Side-chain swaps in an antibody Fv designed against a DUF559 protein

The starting design is an antibody Fv that sits over the C-terminal helix and tail of a DUF559 domain-containing protein from Alphaproteobacteria. All structures and changes in binding described here are computed, not measured.

Target: MPRQRPPDPPVTRARRLRQSASYPETRAWQTLRRLRAHGFPVRRQHPLAGYTVDFAIARARLVIEVDGPAHQGETQQMEDAARDRALEARGWQVLRVDTETACDADALWALVCERLGL

Starting design: VH: EVQLVESGGGLVKPGGSLRLSCAASGFRINGATMNWVRQAPGKGLEWVGRIRNRLLSEPTDYAAPVKGRFTISRDDSKNTLYLQMNSLKSEDTAVYYCTTVRYTASSSGVTSYWGQGTLVTVSS VL: QSVLTQPPSVSGAPGQRVTISCTGSSSNKFDPFAVYWYQQLPGTAPKLIIYGKKPAQSGVPDRFSASKSGPSASLAITGLQAEDEADYYCQSRDFSLGDAYVFGTGTKVTVL

This is the structural model for those sequences.
């Protein structure tokens, strides 16, 4: 086989993926973790219906997904729709937020409180 | 364009019943928390109650003055919110609004939608 | 029932600054970071203008802002204009009553 450029080491690739997706998620977590005091514990990176979701609030059957720029493509939107249908079939709703909202504590808090009825 | 349109208001005697409707267009109510808010003539806003999306085991909450007398429901197929009001009292006289706060993904903004209100008068 | 207290009225000349406080009673538990502000023009339904410290997505002028300090929230209107004459309500949640929504008592803004 021709010598292709080796893929990044698994640790380096995982670190890059966490960094590219984790900053908006980390900011969202700082806001969403406050929901425990209101009776809504939040789970990060939660396995659900064969997927791993960014945040799950089981008491409300609510999934919160932080959509980066890569989620703007037509193929990704079709995959997201199929994922949402699978979650909805099991009684969950999906709240998708872009990275700007995920990093905006006031906006994110207002949005999730409205969805939770807080 | 999002619209909420209340209907069903009118004159009713104390002890009577009335059912208000809120027809929504431009969005689906089944994914939103919907509220009823009332305003007595010349007075401030008073929250009546809410219906959350169907993900919670207790989907409705009510203000203390109406608990046990008012019931909020919705018909997702008709995209319509309802308020059933029983055992009406003179202090229930108000303009009744349906309202919701919405996140708009395309603008990353938050706004509110309100209907025009429907007047309920409880008088002997 | 829980009360969010606002001054009944405030007034200012055009161009001036007015502020409207919104304070929960000592028996209330509310999150000042979750305070919403509504404007109600005469004869119309209310309109959300501020959530937390952010302007709502409804063309809210930059002269509207909000702040939070301890148990109180505050709305400020700078560069006061005639079109700002309206009733203003804060709204929050009362944690002691299962997060029931509570509107403030309301403030009439008069432009002199």
């Amino acid at each position: 086989m021709p010598r292709q450029r080796p893929p990044d080491p698994p640790v380096t690739r995982a670190r890059r993926l966490r960094q590219s997706a984790s900053y908006p998620e980390t900011r969202a977590w700082q806001t969403l973790r406050r929901l425990r005091a209101h009776g809504f514990p939040v789970r990060r990176q939660h396995p659900l219906a064969g997927y791993t979701v960014d945040f799950a609030i089981a008491r409300a059957r609510l999934v919160i997904e932080v959509d980066g720029p890569a989620h703007q493509g037509e193929t990704q939107q079709m995959e997201d729709a199929a994922r949402d249908r699978a979650l909805e079939a099991r009684g969950w709703q999906v709240l998708r937020v872009d990275t700007e909202t995920a990093c905006d504590a006031d906006a994110l808090w207002a949005l999730v409180c409205e969805r939770l009825g807080l | 364009e999002v619209q909420l349109v209340e209907s069903g208001g009118g004159l009713v005697k104390p002890g009577g019943s009335l059912r208000l409707s809120c027809a929504a267009s431009g969005f689906r109510i089944n994914g939103a928390t919907m509220n009823w808010v009332r305003q007595a003539p010349g007075k401030g806003l008073e929250w009546v109650g809410r219906i959350r999306n169907r993900l919670l085991s207790e989907p409705t909450d009510y203000a203390a003055p109406v608990k046990g007398r008012f019931t909020i429901s919705r018909d997702d197929s008709k995209n319509t919110l309802y308020l059933q009001m029983n055992s009406l009292k003179s202090e229930d006289t108000a303009v009744y609004y349906c309202t919701t706060v919405r996140y708009t993904a395309s603008s990353s903004g938050v706004t509110s939608y309100w209907g025009q209100g429907t007047l309920v008068t409880v008088s002997s | 029932q829980s009360v969010l207290t606002q001054p009944p009225s405030v007034s200012g000349a055009p161009g001036q600054r007015v502020t409207i406080s919104c304070t929960g009673s000592s028996s209330n538990k509310f999150d000042p970071f979750a305070v919403y502000w509504y404007q109600q023009l005469p004869g119309t339904a209310p309109k959300l203008i501020i959530y937390g410290k952010k302007p709502a997505q409804s063309g809210v002028p930059d002269r509207f802002s909000a702040s939070k300090s301890g148990p109180s929230a505050s709305l400020a209107i700078t560069g006061l204009q005639a079109e700002d004459e309206a009733d203003y309500y804060c709204q929050s949640r009362d944690f002691s009553l299962g997060d029931a929504y509570v509107f403030g008592t309301g403030t009439k803004v008069t432009v002199l």

Numbering is sequential along each chain and follows no antibody scheme. Binder residues are marked VH or VL, and unmarked residues belong to the target.

Both chains hold the tail. VH Arg50 and VH Arg52 hydrogen-bond to the backbone of Gly117, while CDR-L3 gathers around the terminal Leu118. Along the helix, VH Tyr103 rests on Leu111, VL Ala34 on Trp109, and VL Tyr51 on Asp106 and Ala110. VL lysines form salt bridges with Asp104 and Asp106, and VL Asp31 pairs with Arg34.

1. Swapping VL Phe33 to His, VL Tyr36 to Leu and VL Asp99 to Gln gives a variant that ranks lower than the starting design. The two CDR-L1 aromatics only graze the target, VL Phe33 near Arg34 and Trp109 and VL Tyr36 near Ala110, while VL Asp99 in CDR-L3 lies against Leu118. The variant cannot be placed reliably, so the loss cannot be traced to a particular contact. The starting design remains the running best.

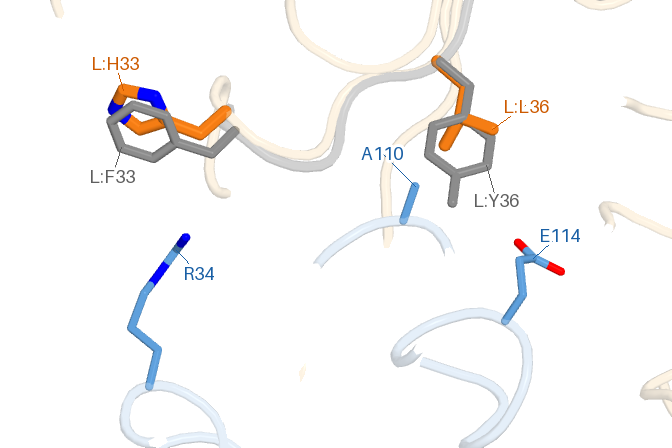
VL Phe33 to His and VL Tyr36 to Leu, overlaid on the earlier pose, with old side chains gray, new ones orange, and target Arg34, Ala110 and Glu114 blue. Dashes in these pictures mark polar contacts in a single prediction; the text counts only contacts that most of the models share.

2. With VH Ser108 to Arg, predicted binding is stronger. The short serine in CDR-H3 scarcely reaches Asp98 and Thr101, whereas arginine lies against Asp98 and Glu100 and forms salt bridges with both. A long, positive side chain appears well matched to this acidic patch. VH Tyr103 also gains a backbone hydrogen bond to Glu114. This variant becomes the running best.

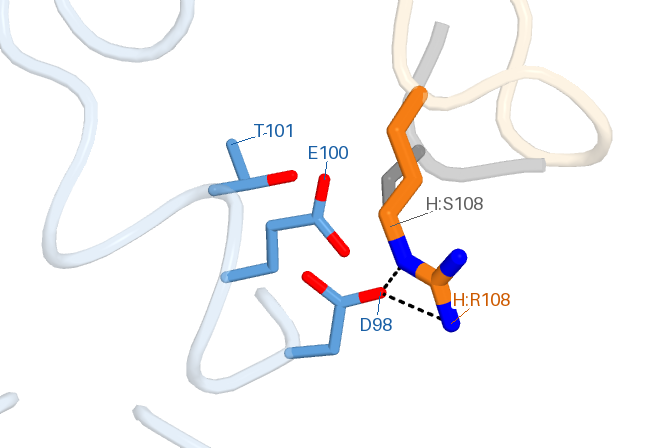
VH Ser108 to Arg, beside target Asp98, Glu100 and Thr101.

3. VH Tyr103 to Phe, VL Phe33 to Glu, VL Gly52 to Lys and VL Phe95 to Thr together send computed binding down. The Fv adopts a different pose. Lacking the hydroxyl, VH Phe103 makes no hydrogen bond to Thr101, and it settles on Ala107 and Ala110. VL position 33 loses its packing with Arg34, Ala105 and Trp109, and VL position 95 leaves His38. A new salt bridge from VL Lys52 to Asp104 seems too little to compensate, and none of the swaps is kept.

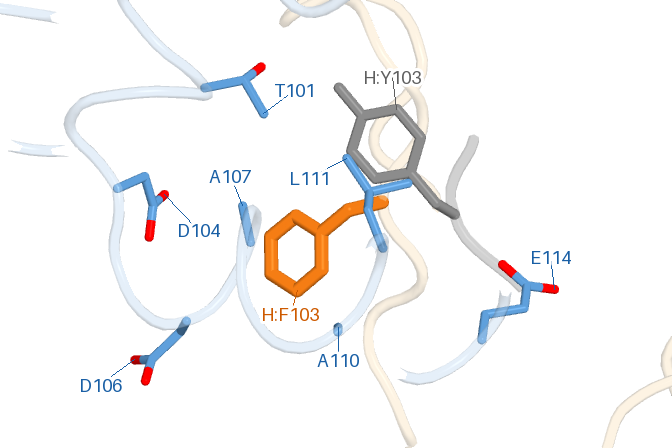
VH Tyr103 to Phe, with target residues including Thr101, Ala107, Ala110, Leu111 and Glu114.

4. VL Lys54 to Gly leaves predicted binding about the same. The CDR-L2 lysine lies across Asp104 and Asp106, forming a salt bridge with the former. Glycine makes no lasting contact, and the pose changes. The contacts do not explain the even result, although exposed salt bridges often contribute little because water competes for both charges. The running best keeps its lysine.

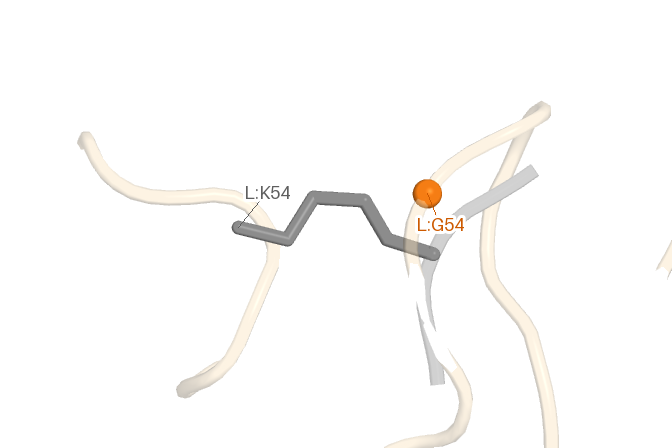
VL Lys54 to Gly, with the old binder overlaid on the new pose and no target residue near enough to draw.

5. The combination of VH Leu55 to Arg, VH Arg102 to Ile, VL Ala34 to Ser and VL Arg93 to Leu is predicted to stabilize the complex. VL Ser34 hydrogen-bonds to Trp109, where alanine offers only packing. VL Leu93 gives up arginine's hydrogen bond to the Leu118 backbone but stays against that residue, a natural nonpolar pairing. VH Arg55 rests on Gln93 as the leucine does, and VH Ile102 forfeits a salt bridge to Glu114. Elsewhere, VL Asp31 trades Arg34 for a hydrogen bond to His38, and VH Tyr103 loses its bond to Thr101. No single swap can be credited, and all four pass into the running best.

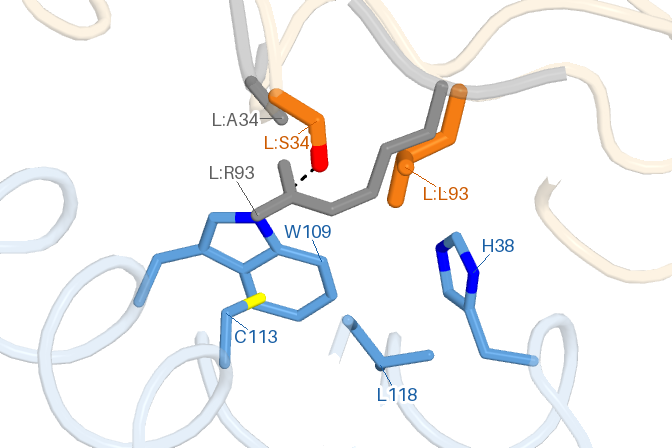
VL Arg93 to Leu and VL Ala34 to Ser, with target His38, Trp109, Cys113 and Leu118.

6. VH Arg52 to Leu makes predicted binding far weaker. This CDR-H2 arginine lies against Gly117 and hydrogen-bonds to its backbone. A leucine side chain cannot donate such a bond, and the variant finds no dependable pose. The hold on the tail probably matters much more than any repulsion between the arginine and nearby Arg59. The arginine stays.

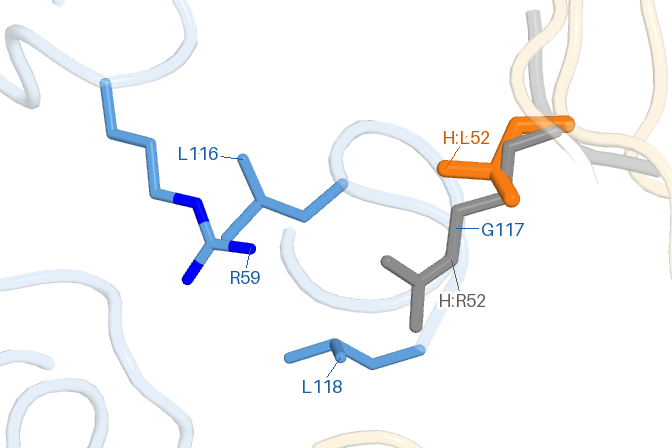
VH Arg52 to Leu, with target Arg59, Leu116, Gly117 and Leu118.

7. A variant carrying VH Gly109 to Glu, VL Pro32 to Ile and VL Phe95 to Leu is superior by the score. The first two positions make no lasting target contact before or after, and VL Leu95 takes over phenylalanine's packing against His38. VH Tyr103 gains contact with Ala107 and Ala110, while VH Val110 leaves Ala110 and VL Lys54 leaves Ala107. Replacing a glycine and a proline may alter loop shape, but the contacts give no clear cause. All three swaps are carried forward.

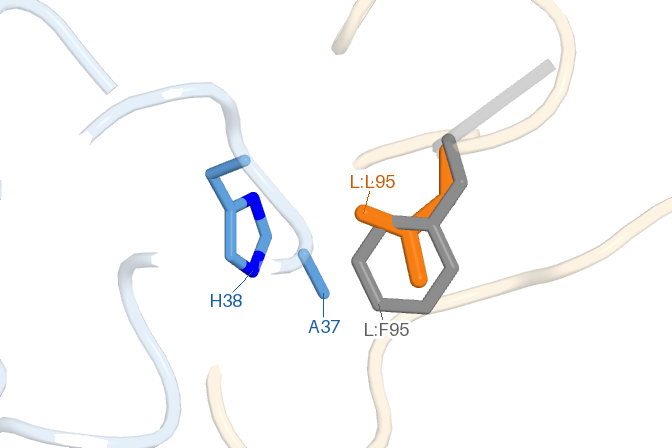
VL Phe95 to Leu, next to target Ala37 and His38.

8. With VH Arg52 to Gly, VL Asp31 to Phe and VL Tyr51 to Phe, computed binding goes down sharply. The swaps remove the side chains that hydrogen-bond to Gly117 and His38, along with the hydroxyl of the framework tyrosine over Asp106 and Ala110. No trustworthy pose emerges. Variant 6 makes the loss of VH Arg52 a likely cause, though the other swaps may contribute. The running best is unchanged.

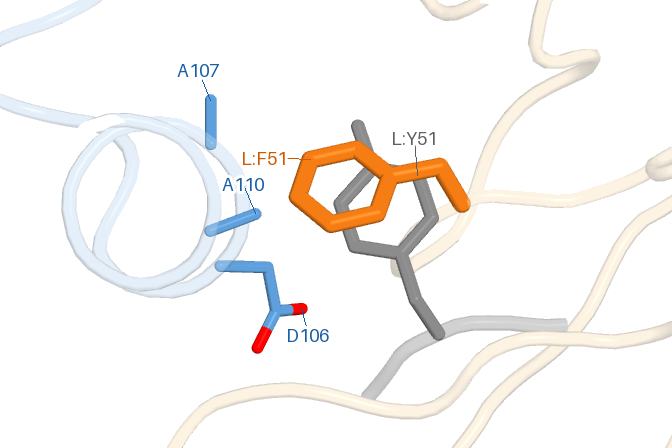
VL Tyr51 to Phe, with target Asp106, Ala107 and Ala110.

9. The single swap VL Asp99 to Ser ranks lower. In the running best, the aspartate hydrogen-bonds to His38 and lies against both His38 and Leu118. Serine preserves the bond but not the packing. Its CDR-L3 neighbours pick up contacts with Ala37 and His38, while VH Leu56 loses Leu116. Aspartate's extra bulk, or perhaps its charge, seems to supply something that the hydrogen bond alone does not, and it is retained.

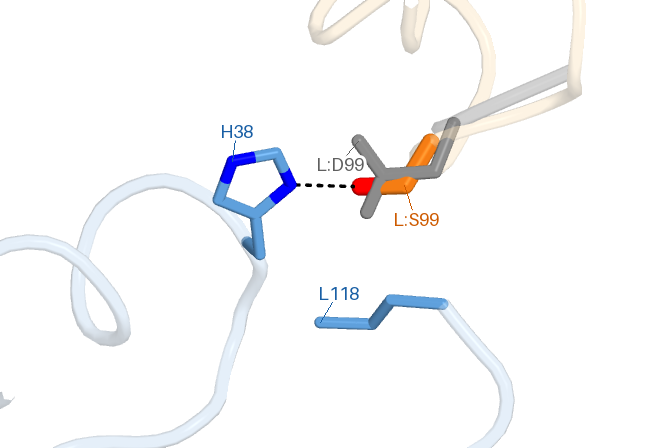
VL Asp99 to Ser, with target His38 and Leu118.

10. VH Arg52 to Gly, VH Arg108 to Tyr, VL Asp31 to Pro and VL Asp99 to Glu are together predicted to destabilize the complex greatly. Each original residue makes a polar contact: the arginines with Gly117 and the Asp98 and Glu100 patch respectively, and the aspartates with His38. The variant's placement is too uncertain to show what replaces them. Losing VH Arg52 could account for the result by itself, so little can be concluded about the other swaps. None is adopted.

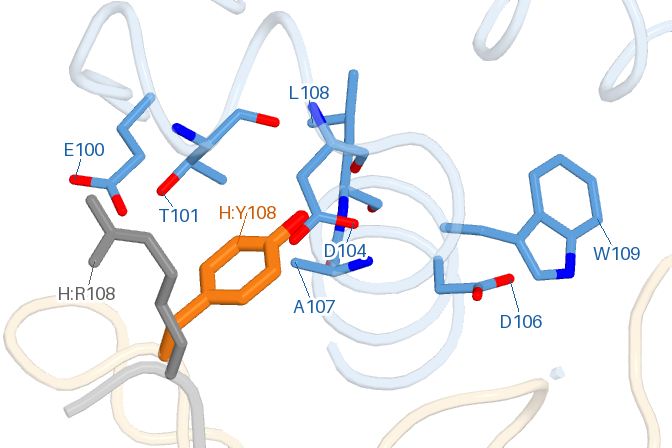
VH Arg108 to Tyr, overlaid on the earlier pose, with target residues including Glu100, Thr101 and Ala107.

11. After VH Tyr103 to Phe, VH Arg108 to Gly, VL Phe33 to Gly and VL Tyr101 to Ile, predicted binding is much weaker. The salt bridges to Asp98 and Glu100 vanish, and VL Ile101 reproduces neither tyrosine's packing against Leu118 nor its hydrogen bond to that backbone. VH Phe103 stays on the helix but loses Glu114. The pose shifts, and VL Ser34 no longer bonds to Trp109. These losses presumably outweigh a new backbone hydrogen bond between VL Gly33 and Arg34. The running best stands.

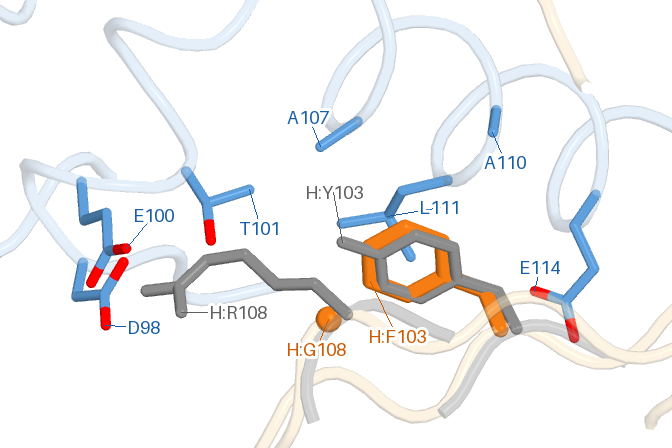
VH Tyr103 to Phe and VH Arg108 to Gly, with target residues including Asp98, Glu100, Leu111 and Glu114.

12. VH Ile102 to Lys ranks about level with the running best. Both side chains merely brush Glu114 from CDR-H3. Lysine restores a positive charge but not the salt bridge made by the original arginine, which suggests that charge alone adds little at this peripheral position. Isoleucine is kept.

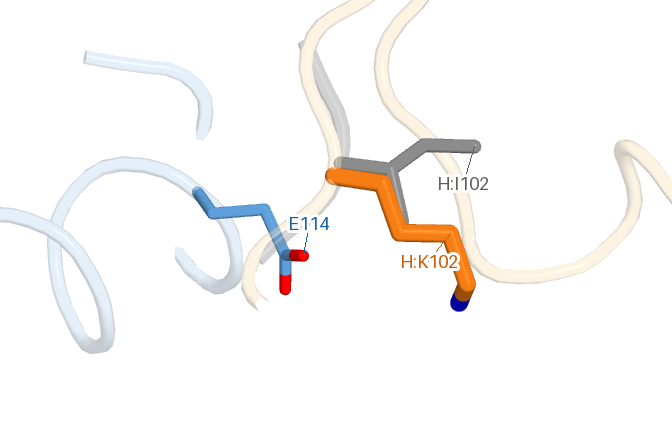
VH Ile102 to Lys, near target Glu114.

13. The variant with VH Ala32 to His, VL Phe30 to Val and VL Pro55 to His is far inferior by the score. None of these residues, old or new, is in steady contact with the target. Yet the pose shifts, VH Tyr103 loses its packing against Glu114, and VH Arg108 loses its salt bridge to Glu100. The effect is probably indirect, perhaps through altered support for the contacting loops. The swaps are dropped.

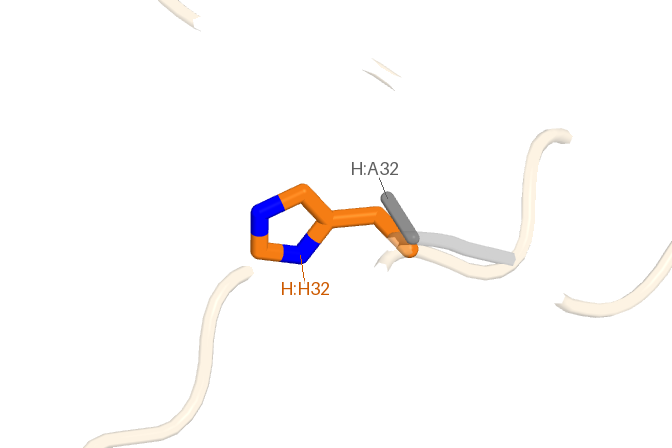
VH Ala32 to His, with the old binder overlaid on the new pose and no target residue within drawing range.

14. With VL Asp31 to His, VL Tyr51 to Asn and VL Lys53 to His, computed binding falls steeply. All three positions disengage. The hydrogen bond to His38, the aromatic packing over Asp106 and Ala110, and the backbone hydrogen bond to Asp106 are lost, and VH Tyr103 no longer rests on Glu114. These VL contacts appear important as a group, though their shares cannot be separated. The running best is retained.

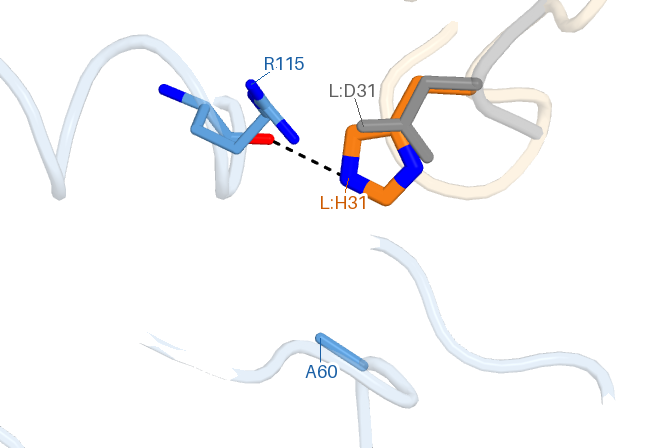
VL Asp31 to His, with the old binder overlaid on the new pose and target Ala60 and Arg115 drawn.

The best design overall is variant 7, which ranks far higher than the start and has a confidently predicted interface. Its VH carries Leu55 to Arg, Arg102 to Ile, Ser108 to Arg and Gly109 to Glu. Its VL carries Pro32 to Ile, Ala34 to Ser, Arg93 to Leu and Phe95 to Leu.

Final design: VH: EVQLVESGGGLVKPGGSLRLSCAASGFRINGATMNWVRQAPGKGLEWVGRIRNRRLSEPTDYAAPVKGRFTISRDDSKNTLYLQMNSLKSEDTAVYYCTTVIYTASSREVTSYWGQGTLVTVSS VL: QSVLTQPPSVSGAPGQRVTISCTGSSSNKFDIFSVYWYQQLPGTAPKLIIYGKKPAQSGVPDRFSASKSGPSASLAITGLQAEDEADYYCQSLDLSLGDAYVFGTGTKVTVL

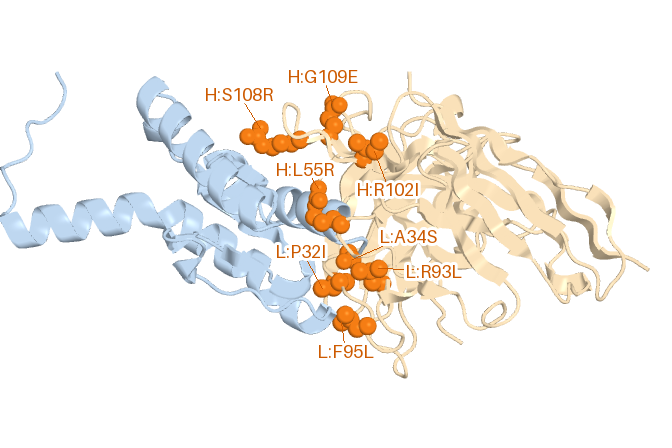
The final complex, with the target pale blue, the binder pale orange and side chains that differ from the start as orange spheres.

The predictions favor a binder that grips the tail backbone, covers the last helix and reaches the acidic patch beside it. Single swaps give the clearest evidence, supporting arginine at VH 52 to bond with Gly117, arginine at VH 108 to pair with Asp98 and Glu100, and aspartate over serine at VL 99 to span His38 and Leu118.

Grouped swaps give softer support to tyrosines at VH 103 and VL 51 on the helix and at VL 101 on Leu118. The same holds for small hydrogen-bonding residues at VL 31 and VL 34, facing His38 and Trp109, and for leucines at VL 93 and VL 95. The predictions disfavor removing the anchoring arginines or trading interface aromatics for small or polar side chains. They also counsel care with loop residues outside the interface, since swaps there can still shift the modelled pose.